# Side-chain swaps in a minibinder against a UrcA family protein

Target, a UrcA family protein from the Rhizobium/Agrobacterium group: MKTMVTIALGVSRLKLKPMMLPVVGFGVAFMAANAQADQLHFNLRLTVHDYARLVASSRACDTPLVPEGLKQSILDVIRMDANLDDEAIAKTMDAAVRKQRRGMPGCSRATIEVARANLNRDLTALKYSVDNQ

Starting minibinder, 85 residues: MELIIEEEGVKITFRINEKGQVVAHIEADIDGEEKEVTVTYYVKQLEDGDLYLSAKNMPDEFLSITSDRYDAIEEAIKELLEENQ

The site lay on the target's helices and mixed greasy residues (Phe42, Leu46, Ala125, Tyr128) with charged and polar ones, including Asp38, Gln39, Arg45, His49, Arg53, Asn118 and Arg121. The binder met it with its fourth and fifth strands, a loop and its helix. All structures and binding changes here were predicted by computation, not observed in an experiment.

Each step made one or two swaps in the parent sequence, meaning the best design up to that point.

## 1. Tyrosine in place of Glu6

The variant with tyrosine in place of Glu6 was predicted to engage the target about as strongly as the parent sequence, and it was not kept. Neither side chain made steady target contact from the binder's first strand. Elsewhere, binder Ser54 lost its hydrogen bond to the backbone of target Gln39, at no apparent cost.

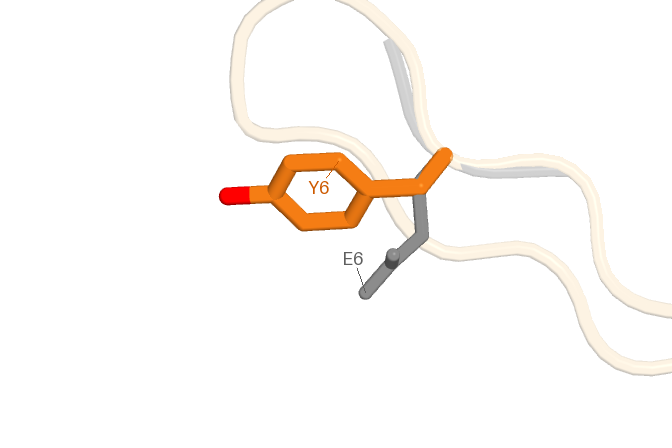
Tyrosine (orange) in place of binder Glu6 (gray), with no target residue (blue in these close-ups) near enough to draw. Here and below, any dashes link polar atoms that lie close in one sampled model; the description keeps to bonds found in a majority of the models.

## 2. Valine in place of Gly20

Valine in place of Gly20 was computed to be affinity-preserving, and the parent sequence stayed. This third-strand position had no lasting hold on the target before or after. The binder shifted and again lost its Ser54 hydrogen bond, which suggested that bond was dispensable.

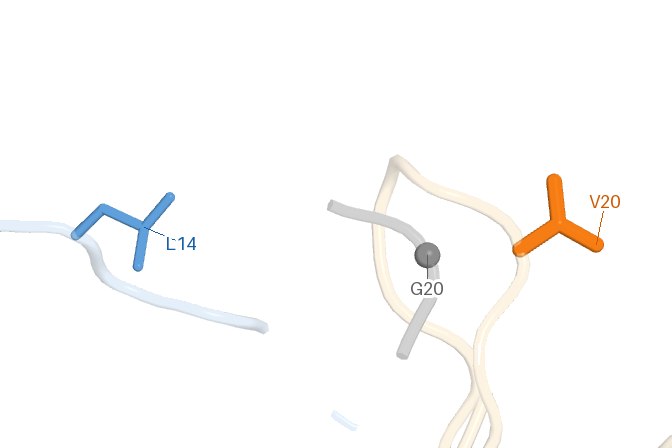
Valine in place of binder Gly20, with target Leu14.

## 3. Aspartate in place of Ser64

The modeled complex suggested that aspartate in place of Ser64 loosened binding, so the swap was dropped. Serine, on the binder's helix, had hydrogen-bonded to target His49, and aspartate did too. The pose moved and binder Ser54 lost its bond, but that had been harmless before. Perhaps a charge was harder to accommodate here than a neutral hydroxyl, though the contacts did not settle it.

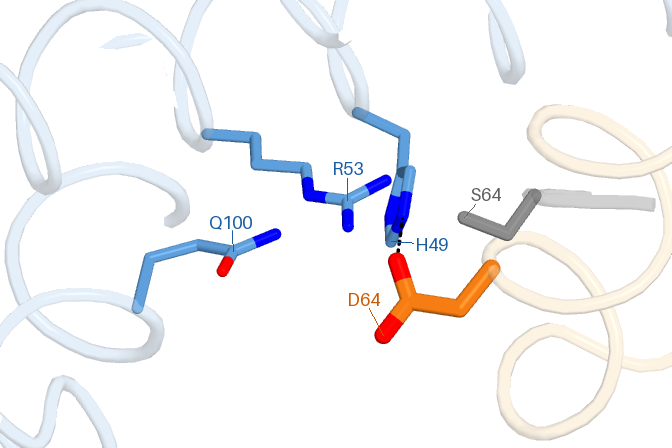
Aspartate in place of binder Ser64, with target His49, Arg53 and Gln100.

## 4. Serine in place of Asp68, valine in place of Ala72

With serine in place of Asp68 and valine in place of Ala72, the binder was predicted to engage the target far less strongly than the parent sequence. Neither helix swap was kept. Asp68 had formed a salt bridge with target Arg53 and a hydrogen bond with target Asn118, while Ala72 had no regular partner. The variant could not be placed reliably on the target. Losing the carboxylate was a plausible cause, but valine also suits helices less well than alanine, and this step could not separate the effects.

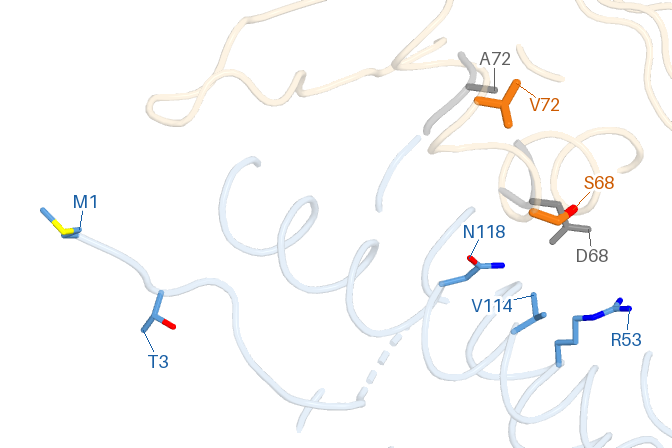
Serine and valine in place of binder Asp68 and Ala72, with target Met1, Thr3, Arg53, Val114 and Asn118.

## 5. Alanine in place of Glu2, valine in place of Leu3

Alanine in place of Glu2 plus valine in place of Leu3 came out as affinity-preserving in the prediction, leaving the parent sequence unchanged. These positions near the binder's N-terminus stayed out of the interface. The pose shifted, and binder Ser54 once more gave up its hydrogen bond.

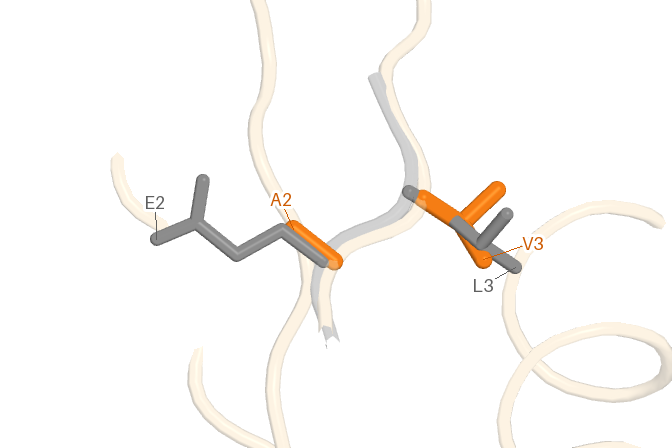
Alanine and valine in place of binder Glu2 and Leu3, with no target residue close enough to show.

## 6. Phenylalanine in place of Tyr52

Modeling suggested that phenylalanine in place of Tyr52 tightened binding, and this variant became the parent sequence. From the fifth strand, tyrosine had rested against target Gln39, Asn43, Ala125 and Tyr128 and hydrogen-bonded to target Asn43 and Ser129. Phenylalanine kept the packing without those bonds, in a shifted pose that also lacked the binder's Ser54 bond.

The ring was probably what mattered. A hydroxyl must shed water to enter an interface, and its new hydrogen bonds do not always repay that cost.

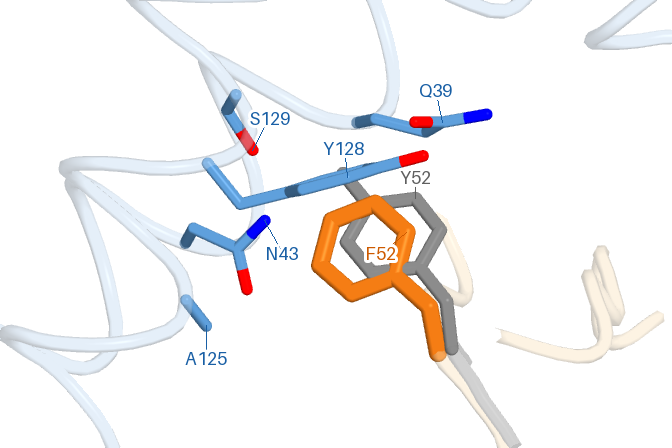
Phenylalanine in place of binder Tyr52, with target Gln39, Asn43, Ala125, Tyr128 and Ser129.

## 7. Tyrosine in place of Asp68

The variant with tyrosine in place of Asp68 was expected to bind far more weakly than the parent sequence and was discarded. It gave no trustworthy pose. A bulky neutral ring could not reproduce the salt bridge to target Arg53, and may have fitted poorly beside target Asn118. This time the swap stood alone, which strengthened the suspicion from step 4 that the site favored a small acid here.

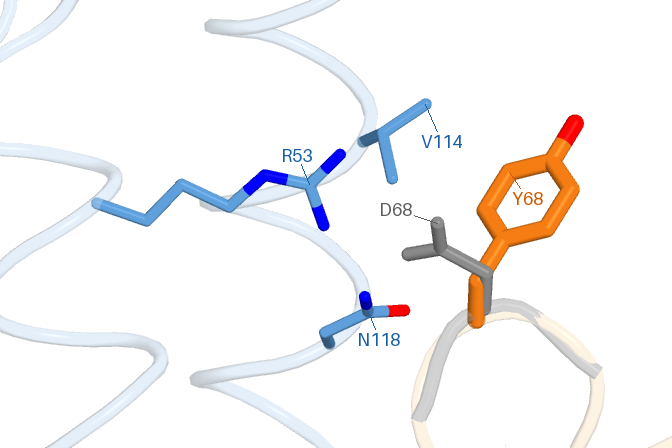
Tyrosine in place of binder Asp68, with target Arg53, Val114 and Asn118.

## 8. Tyrosine in place of Leu63

Tyrosine in place of Leu63 was computed to be sharply affinity-lowering and was not kept. In the parent sequence, this helix leucine lay against target His49. The variant's position was too uncertain to read contacts from, but a longer, rigid side chain with a polar tip may not have fitted the available space.

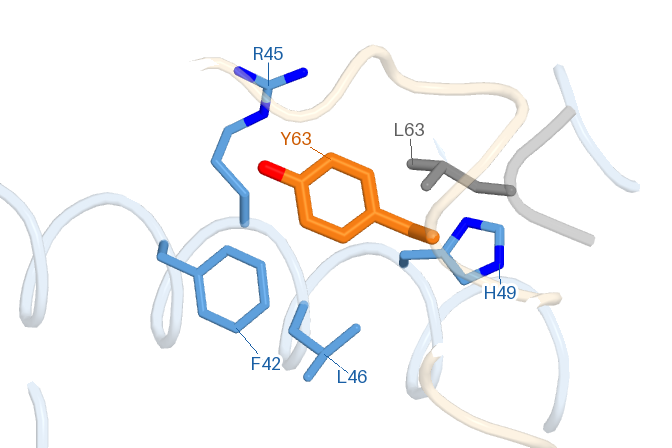
Tyrosine in place of binder Leu63, with target Phe42, Arg45, Leu46 and His49.

## 9. Arginine in place of Lys56

The modeled complex suggested that arginine in place of Lys56 left binding about the same, so lysine stayed. This loop lysine had leaned on target Asp38 and formed a salt bridge with it. Arginine kept the charge but found no steady partner as the binder moved. Salt bridges exposed to water often contribute little, which may have been the case here.

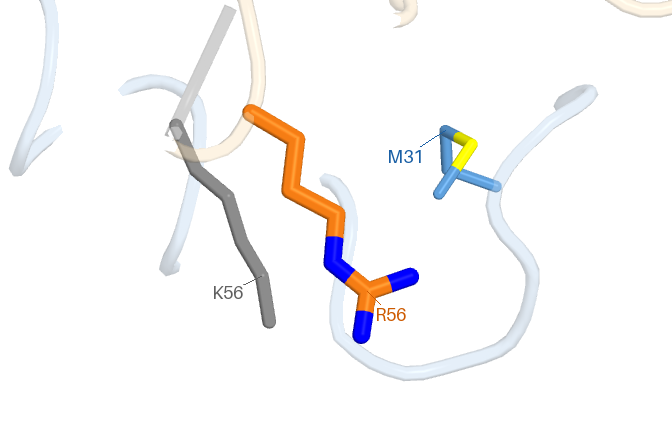
Arginine in place of binder Lys56, with target Met31.

## 10. Histidine in place of Tyr70

With histidine in place of Tyr70, the binder was predicted to engage the target about as strongly as the parent sequence, which was retained. Tyrosine, on the helix, had lain against target Arg121. Histidine kept that contact and added a hydrogen bond to the same arginine in a shifted pose. Either ring apparently served, and the extra bond brought no net gain.

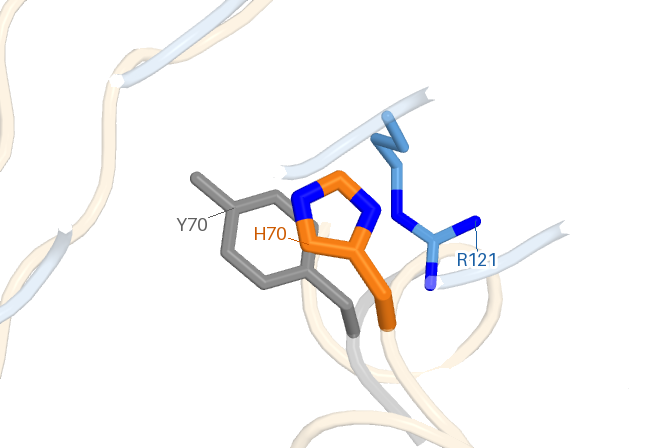
Histidine in place of binder Tyr70, with target Arg121.

## 11. Phenylalanine in place of Leu81, glycine in place of Glu82

Phenylalanine in place of Leu81 together with glycine in place of Glu82 was predicted to be affinity-lowering, and both were dropped. The pose moved, but neither position held the target before or after, so direct contacts offered no explanation. Glycine may have frayed the end of the helix, or phenylalanine may have disturbed the binder's own packing.

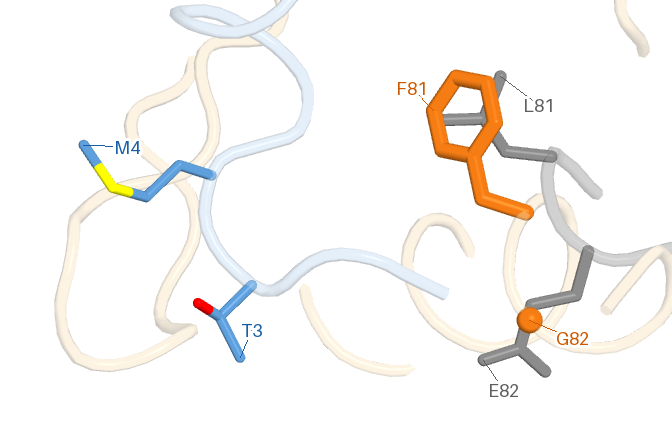
Phenylalanine and glycine in place of binder Leu81 and Glu82, with target Thr3 and Met4.

## 12. Isoleucine in place of Leu63

Modeling suggested that isoleucine in place of Leu63 greatly loosened binding, so leucine stayed. Where leucine had touched target His49, isoleucine also reached target Phe42, Arg45 and Leu46. The binder shifted, and its Asp71 gained a salt bridge to target Arg121. However, binder Lys56 lost its salt bridge to target Asp38, and binder Ser64 and Ser67 lost hydrogen bonds to target His49 and Arg121, respectively.

Isoleucine branches closer to the backbone than leucine and may have changed how the helix sat. Taken with step 8, this pointed to a need for leucine's particular shape.

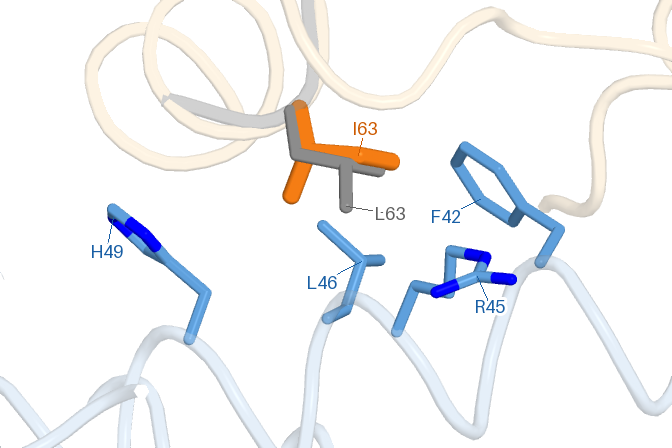
Isoleucine in place of binder Leu63, with target Phe42, Arg45, Leu46 and His49.

## 13. Tyrosine in place of Glu82

The variant with tyrosine in place of Glu82 was expected to bind about as well as the parent sequence and was not adopted. Although the pose shifted, neither residue settled against the target. Losing this glutamate's charge was therefore an unlikely explanation for step 11.

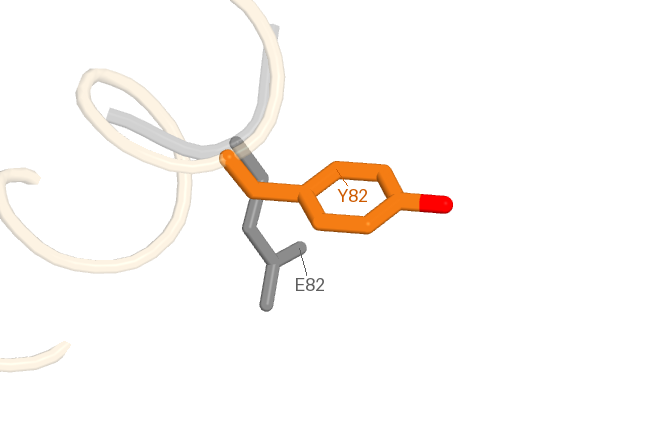
Tyrosine in place of binder Glu82, with no target residue within drawing range.

## 14. Aspartate in place of Tyr42, leucine in place of Glu83

Aspartate in place of Tyr42 plus leucine in place of Glu83 was computed to be affinity-enhancing, and both entered the parent sequence. Tyrosine, on the fourth strand, had only grazed target Ala35. Aspartate sat near target Asp38, a normally unfavorable meeting of like charges. Binder position 83, late in the helix, had no stable target contact either way. The pose changed, but the contacts did not explain the gain, and neither swap could be credited alone.

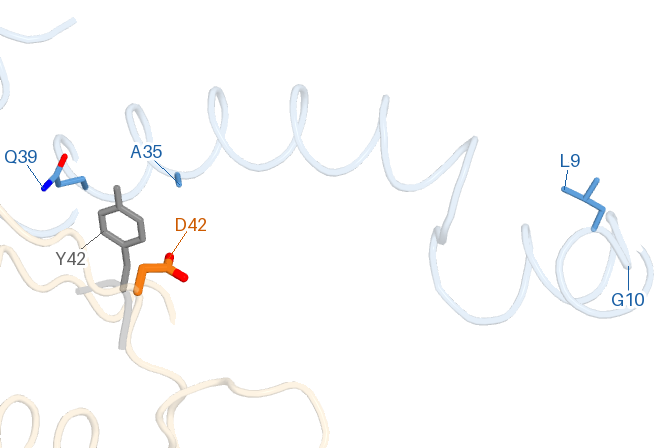
Aspartate in place of binder Tyr42, with target Leu9, Gly10, Ala35 and Gln39.

## 15. Alanine in place of Ser54

The modeled complex suggested that alanine in place of Ser54 made little difference to binding, and serine stayed. This fifth-strand serine had nestled against target Gln39 and Phe42. Alanine did likewise and, in a shifted pose, also met target Asp38. A small side chain seemed sufficient, with or without a hydroxyl.

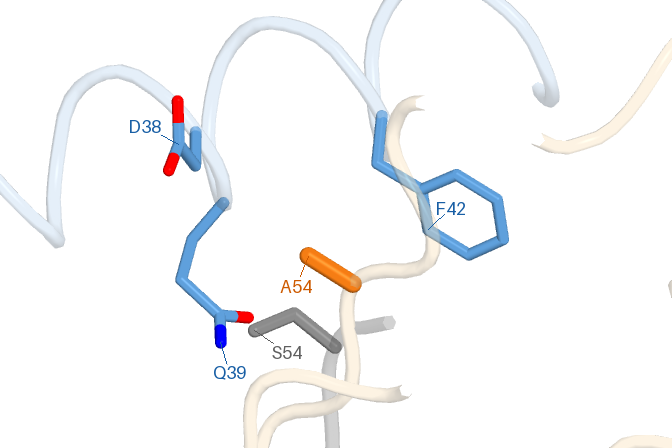
Alanine in place of binder Ser54, with target Asp38, Gln39 and Phe42.

## 16. Aspartate in place of Phe52

With aspartate in place of Phe52, the binder was predicted to engage the target far less strongly than the parent sequence, and the swap was rejected. No dependable arrangement of the complex emerged. The ring had covered target Gln39, Asn43, Ala125 and Tyr128. A short, charged side chain probably could neither fill that space nor tolerate its partly greasy surroundings.

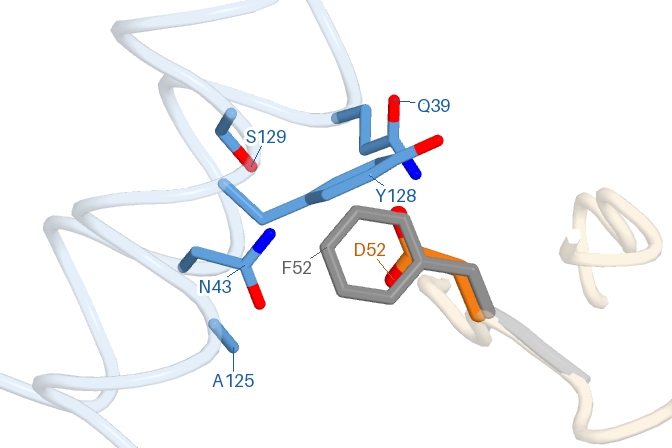
Aspartate in place of binder Phe52, with target Gln39, Asn43, Ala125, Tyr128 and Ser129.

## 17. Histidine in place of Tyr70

Histidine in place of Tyr70, now tried on the parent sequence from step 14, was predicted to be affinity-enhancing and was kept. Both rings lay against target Arg121, this time without a hydrogen bond. The binder shifted, and its Leu63 gained contact with target Leu46. The smaller ring may have let the helix settle more snugly. Since the same swap was neutral in step 10, its benefit apparently depended on binder Asp42, Leu83 or both.

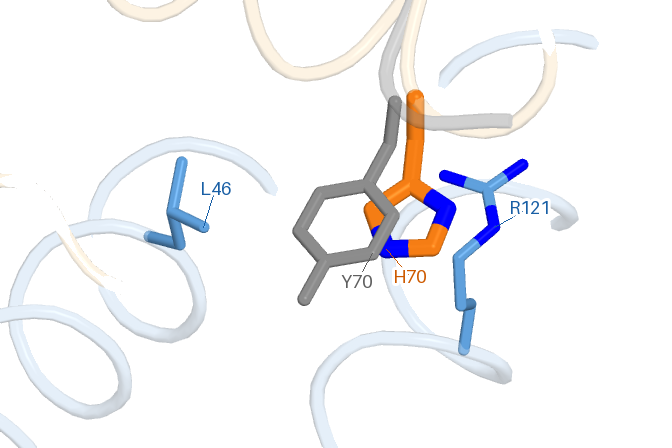
Histidine in place of binder Tyr70, with target Leu46 and Arg121.

## What this target wanted from a binder

The best design overall came from step 17: MELIIEEEGVKITFRINEKGQVVAHIEADIDGEEKEVTVTYDVKQLEDGDLFLSAKNMPDEFLSITSDRHDAIEEAIKELLELNQ

It carried Asp42, Phe52, His70 and Leu83. Its predicted binding was far better than that of the starting design, and its interface was modeled with confidence.

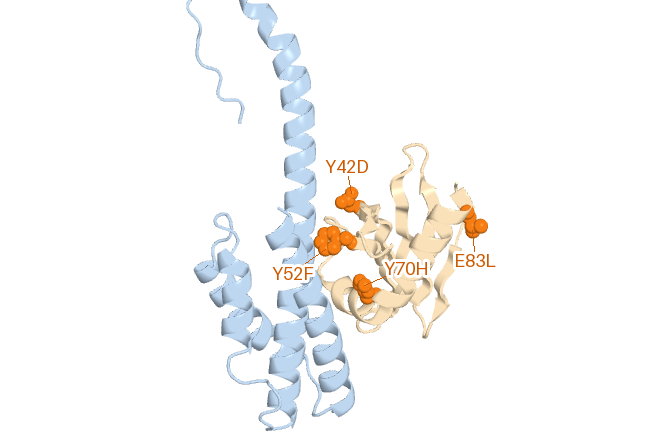
The whole final complex, with the target pale blue, the binder pale orange and the side chains that differ from the start as orange spheres.

The predictions were clearest about three binder positions. At 52 they favored an aromatic ring against target Ala125 and Tyr128, with phenylalanine ahead of tyrosine. At 63 they favored leucine against target Leu46 and His49, and at 68 an aspartate facing target Arg53 and Asn118.

Around those, they favored serine over aspartate at binder position 64, beside target His49, and histidine at 70 against target Arg121, though only once Asp42 and Leu83 were in the binder. Serine and alanine both served at 54, and the binder's Lys56 salt bridge seemed optional. In the final model, binder Asp42 hydrogen-bonded to target Gln39. Other contacts were never tested by a swap, including binder Leu46 with target Tyr128, binder Ala55 and Met58 with target Phe42, binder Asp60 with target Arg45, and binder Ser67 with target Asp50 and Asn118.

The binder changes the predictions argued against were aspartate at 52 or 64, tyrosine or even isoleucine at 63, removing the acid at 68, and pairing phenylalanine at 81 with glycine at 82.